# Side chains at a nanobody-phosphatase interface

The target was a tyrosine-protein phosphatase from Propionibacteriaceae.

Target sequence: MLNVDGLLNLRDLGGTPTRDGAVVLPGRLWRSENQTLLEPSALAALQEAGLSDVIDLRSNFEAQNSPSPFVRRPGVTYHHHSYFAGDSDAAVLAKALPWEGKQQQIRTGDENADTYLDYVHERPDSVLAAVRAIAHAPGAALVHCAVGKDRTGFTVALALGAVGVADDLIVEDYARTTAVIWEVAQRLWQDPTYAHRTNAVTAEHLAARPESMRAVLGYLDAEHGGVAPLLRGLGWTDADQDALAAHLLGS

Starting nanobody, numbered sequentially rather than by an antibody scheme: QWQLVESGGGLVQAGGSLRLSCTASGFTSPLPVVGWYRQTAGNEREWVAFITRSGRTKYADSVKGRFTISRDNAKNTVYLQMNSLKPEDTAVYYCATVVPILNFEDYYWGQGTPVTVSS

Structure prediction before any mutation:
């Protein structure tokens, strides 16, 4: 049972079955909220449990104002892959204004799902790099953002979908965050980087709704033929696929 | 407590120059992307230029070759150097940024600095 003081949304995806009867190995894919407030003993506990890679999906602004404790920590490879278009010169330069074109790719009609689909359309470089970092980790790869819901949930869905985990199980894991998300957010508000959002965010807004992830996966099925074909369209290779299967499934 | 403050506006004759500043207050790191906009009475704000965190720039066609945007990340300040000013450049100039935090994009706007270009 993976548990450290200071993280409420930490879990190991090990034990998740695939459609073909394989099972995701424990100690290979973890997810959580950010670790910026953890005591050194909790950081050490994560490493003793097998942590090798931290995959930080937070914006440049978030990561700079609240640096990960793993950036210079020996024995852990830190990866930073922002999912925001504003953090990519190429994406910004392709638009007249970073926020002007935001209005409106309605793909599913679910606000969260359409935000997640924007991650892959606006930052295919970061999405691809994040899943590659999972595939090539020598130990546990920990994927996180600020609270471990949106950017994290989407990336975990891509990794699990790519190795054949059924949509219902992906949706179920995504939705587990709702039970802890309000308490995670309340702790996050102690960080000045995030304190400015306390008035705009409610428990209902924070909920990890199954409908949102279901809409994402349905869109990927309808428009791309599934998660693996989506990734291949971004440049995911047979070698990448083999590495991810070896890491998550042992095959 | 996070805010943007413009300065450097004023009255100038056509053909003259002004340098606008946009200073971020309360932020502990460089702003992501910063844009300059301008607005005349009764009209929507018009985009003028932006600069990315790394210093890449883009300009509206109406100001290319005359205006230069730059930034000093140590001072958390963005500048708009406006040369060869025309009466058509008369407007209130605003700086703005977007801060992606959590699953939001929070927009911050300055209060504006008026620029008048006399003929």

All structures and binding changes described here came from computational prediction, with nothing measured in the lab.

## CDR1 beside target Q64 and N65

The first variant changed S to T at position 29 of the binder and scored level with the start. Threonine kept serine's hydrogen bond to target N65 and added packing against Q64 and N65, while binder Y37 lost its hydrogen bond to target W99. The start remained the running best.

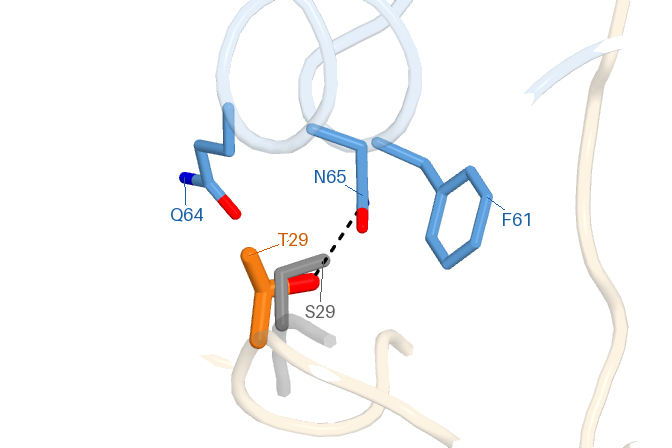
S to T at position 29, with the old side chain in gray, the new one in orange and target F61, Q64 and N65 in blue. Only one of the repeated predictions is pictured each time, with dashes for its possible hydrogen bonds; some don't hold up in repeat predictions, and the text doesn't count them.

Changing S to H at position 29 was predicted to be harmless. Histidine gave up the hydrogen bond to target N65 and rested against Q64, suggesting that this bond was dispensable.

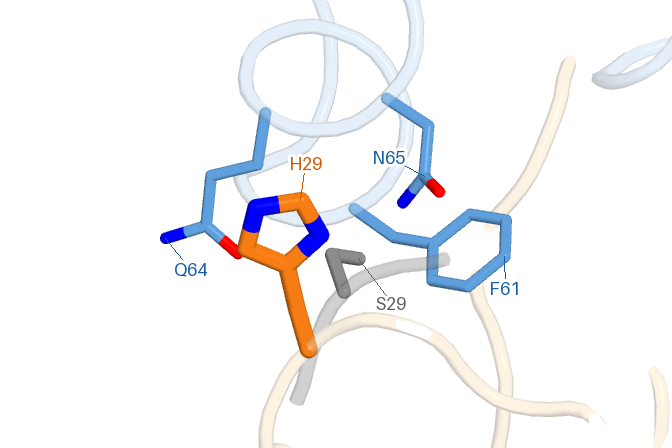
S to H at position 29, near target F61, Q64 and N65.

## CDR2 and the base of CDR3

In CDR2, S to K at position 54 left predicted binding about the same. Lysine touched target D89 without retaining serine's hydrogen bond, and binder R53 lost its bond to target Q64. Despite the opposite charges, no salt bridge to D89 appeared.

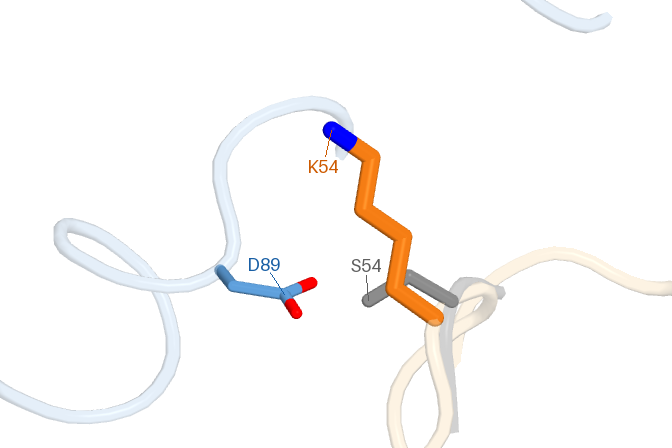
S to K at position 54, beside target D89.

The mutation F to M at position 50 was expected to have little effect on affinity. The ring had covered target V92, L93 and P98, whereas methionine reached only V92. This hydrophobic patch apparently tolerated a slimmer nonpolar partner.

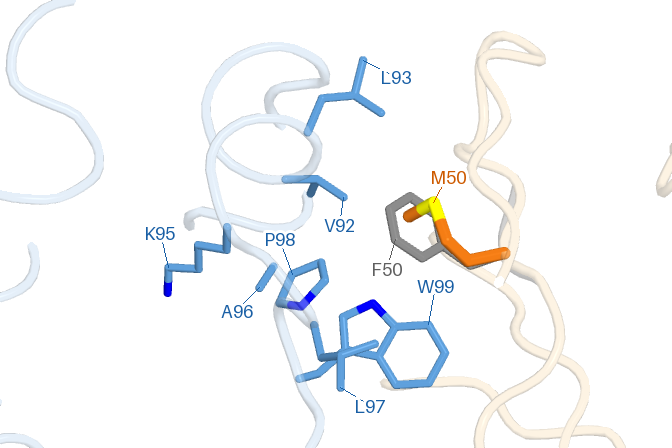
F to M at position 50, with target residues including V92, L93 and P98.

At the base of CDR3, A to S at position 96 scored alongside the running best. Alanine had no consistent target contact, while serine touched and hydrogen-bonded to target W99. The new bond may only have repaid the cost of taking a hydroxyl out of water.

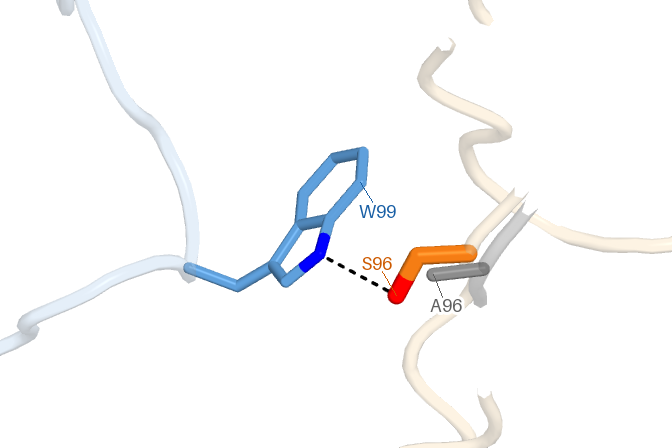
A to S at position 96, next to target W99.

Back in CDR2, S to N at position 54 was predicted to be neutral. Asparagine preserved the hydrogen bond to target D89 and also packed against it, to no evident advantage. None of the mutations so far was carried forward.

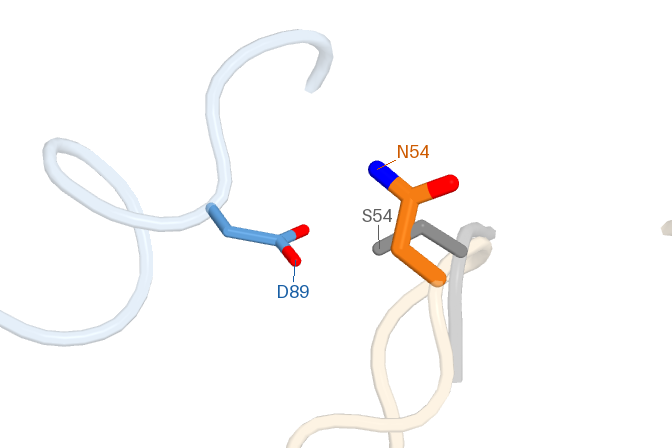
S to N at position 54, beside target D89.

## CDR3 between target F84 and R197

Changing F to D at position 104 was predicted to diminish binding. Phenylalanine had lain against target R197, V201 and H205, but aspartate kept only R197, forming a salt bridge with it. Binder Y37 also lost its hydrogen bond to target W99, and binder I101 its contact with target F61. The charge pair seemingly could not make up for the lost packing.

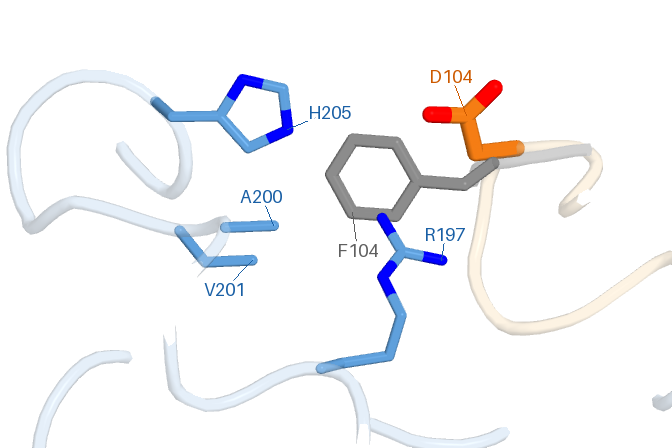
F to D at position 104, with target R197, V201 and H205.

The variant with F to L at position 104 scored on a par with the running best. Leucine held on to target R197 and H205 but not V201, so a hydrophobic side chain appeared sufficient even without a ring.

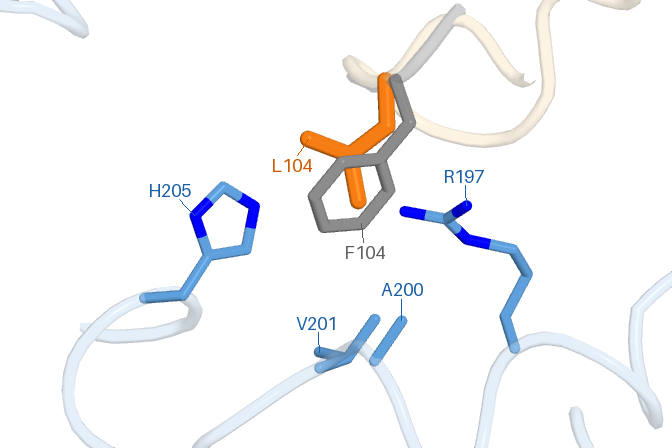
F to L at position 104, facing target R197, V201 and H205.

Going from F to W at position 104 made no appreciable difference to predicted affinity. Tryptophan met the same target residues as phenylalanine. Elsewhere, binder W47 gained packing on target P98 and binder N103 a hydrogen bond to target Y119, while the bond from binder Y37 to target W99 disappeared. The start was still the running best.

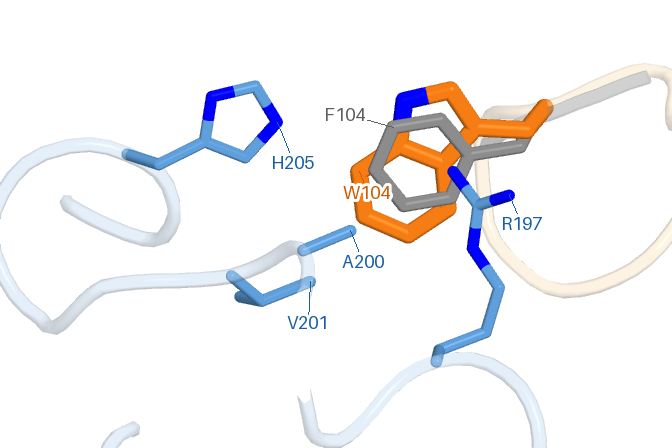
F to W at position 104, alongside target R197, V201 and H205.

The mutation P to Y at position 100 was expected to enhance affinity. Tyrosine retained proline's backbone hydrogen bond to target S59 and its packing on S59 and F84. It also extended to target G86 and D87 and hydrogen-bonded to the G86 backbone, a plausible source of the gain. Binder N103 picked up a bond to target Y119, and binder K58 lost one to the backbone of target K95. This variant became the running best.

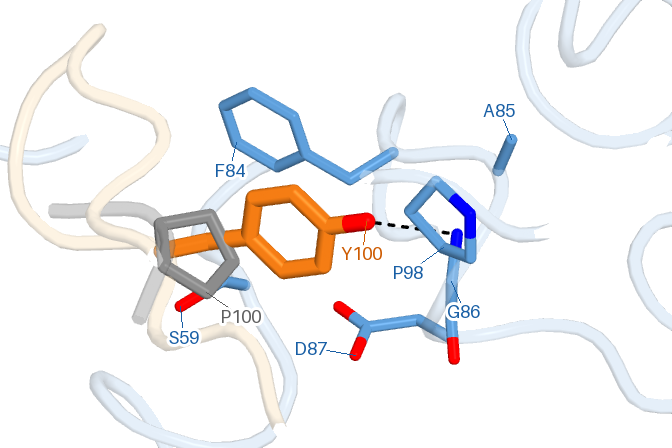
P to Y at position 100, with target S59, F84, G86 and D87.

On that background, E to R at position 105 was predicted to be neither helpful nor harmful. Both side chains touched target F84, and glutamate's salt bridge to target K102 gave way to one between arginine and target E122. It looked like an even trade, and the mutation was not kept.

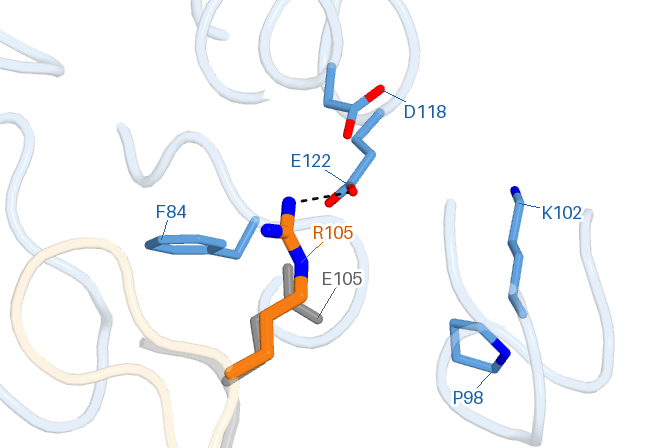
E to R at position 105, near target F84, K102 and E122.

With Y to F at position 100, the design scored below the running best. Phenylalanine kept the backbone bond to target S59 and the F84 contact, but lost the bond to G86 and the packing on S59, G86 and D87. A new hydrogen bond from binder D106 to target H196 did not compensate. Because the two side chains differ only by a hydroxyl, that group probably anchored the tyrosine, which stayed.

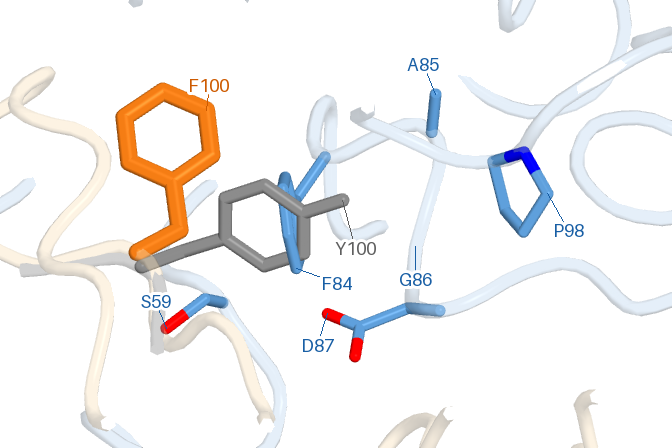
Y to F at position 100, with target S59, F84, G86 and D87.

Changing D to G at position 106 was predicted to destabilize the complex severely. Aspartate had formed a salt bridge with target R197, which glycine hardly reached. The effects spread along the loop: binder Y100 lost packing on target S59 and D87, and binder E105 on target F84, although new contacts formed elsewhere. Both the missing charge and glycine's flexibility may have contributed.

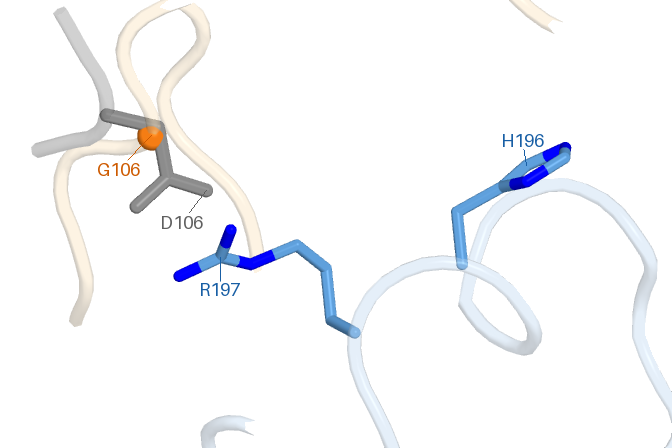
D to G at position 106, beside target H196 and R197.

## Around target L93, P98 and Y194

In CDR3, V to F at position 98 was predicted to boost binding. Valine had touched target P98 and W99, while the larger ring spanned G86 and P98, perhaps filling space beside binder Y100. Contacts also shifted farther away. Among them, binder W2 gained packing on target T193 and binder P30 a backbone bond to target Q64, while binder L102 lost its backbone bond to target R151. The benefit may therefore not have been purely local. F98 joined Y100 in the running best.

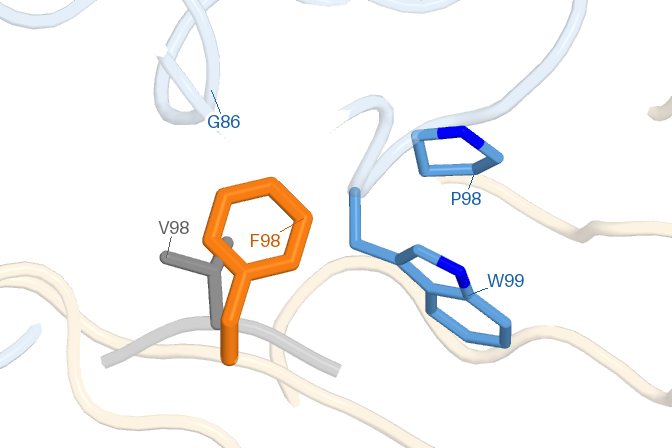
V to F at position 98, with target G86, P98 and W99.

The CDR2 mutation T to W at position 57 scored about even with the running best and was not retained. Both residues only grazed target L93, so the extra bulk apparently found nothing to engage.

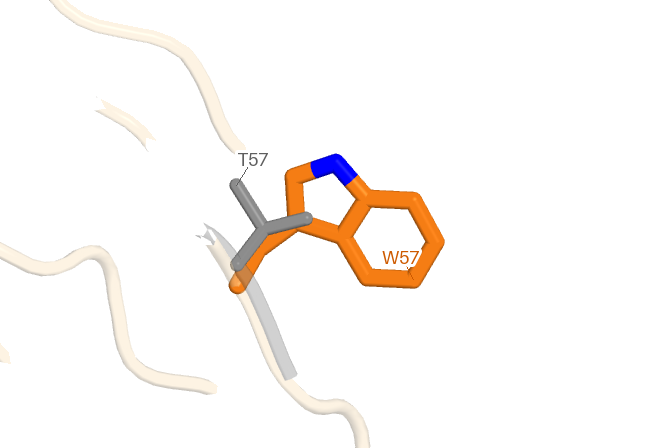
T to W at position 57, with no target residue close enough to be drawn.

In CDR3, I to M at position 101 was expected to reduce affinity sharply. Methionine kept isoleucine's contacts with target F61 and Y194 and added T193 and H196. Binder L102 regained its bond to target R151 and binder D106 packed against target R197, while binder Y100 lost touch with target D87. These contacts did not explain so large a drop, though isoleucine's branched, less flexible shape may have mattered.

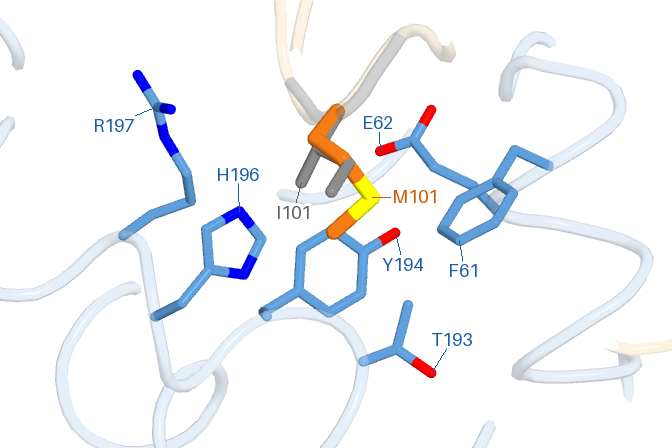
I to M at position 101, among target F61, T193, Y194 and H196.

Made on the running best carrying F98 and Y100, E to R at position 105 was predicted to stabilize the complex, and it was kept. Here glutamate had no persistent target contact, whereas arginine hydrogen-bonded to the backbone of target P98. The same mutation had been neutral earlier, possibly because glutamate then had a salt bridge to give up.

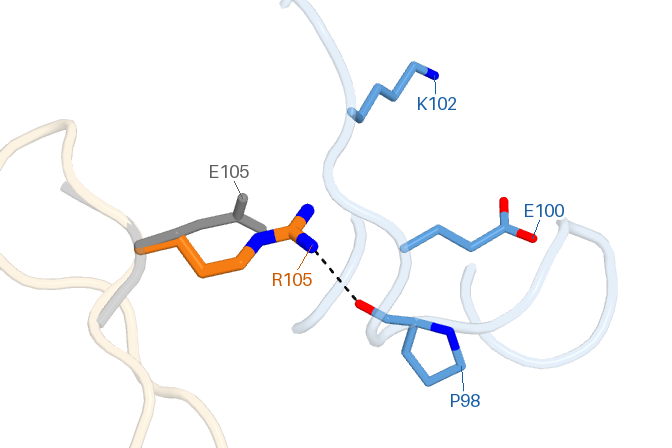
E to R at position 105, near target P98, E100 and K102.

## What this target wants from a binder

The best design overall combined V to F at position 98, P to Y at position 100 and E to R at position 105. It scored far above the start, and its interface was predicted with confidence.

Final sequence: QWQLVESGGGLVQAGGSLRLSCTASGFTSPLPVVGWYRQTAGNEREWVAFITRSGRTKYADSVKGRFTISRDNAKNTVYLQMNSLKPEDTAVYYCATFVYILNFRDYYWGQGTPVTVSS

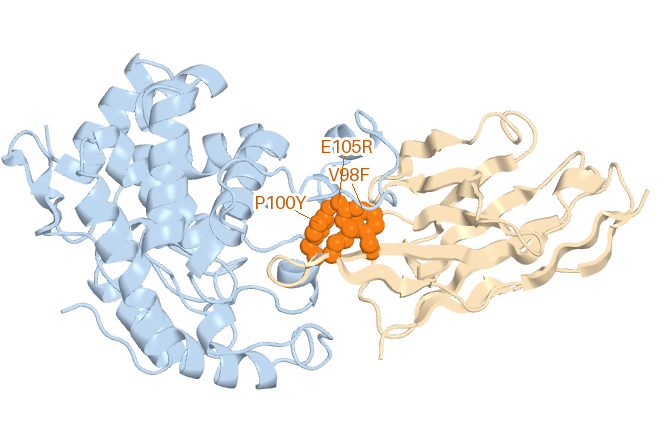
The whole final complex, with the target in pale blue, the binder in pale orange and the side chains that differ from the start as orange spheres.

Among the positions tested, those in CDR3 carried the interface. The predictions favored phenylalanine at binder position 98 against target G86 and P98, and tyrosine at 100, with a hydroxyl able to reach the target's G86 backbone. They also favored isoleucine at 101 against target F61 and Y194, and aspartate at 106 paired with target R197. Arginine at 105 was preferred only once binder F98 was present, so a neutral mutation can be worth revisiting after its surroundings change.

Binder position 104 accepted each hydrophobic side chain tried, and positions 29, 50, 54, 57 and 96 tolerated their substitutions without gain. The predictions argued against aspartate at 104, removing the hydroxyl at 100, methionine at 101 and glycine at 106, with the last two costing most. Extra contacts alone were a poor guide to predicted binding.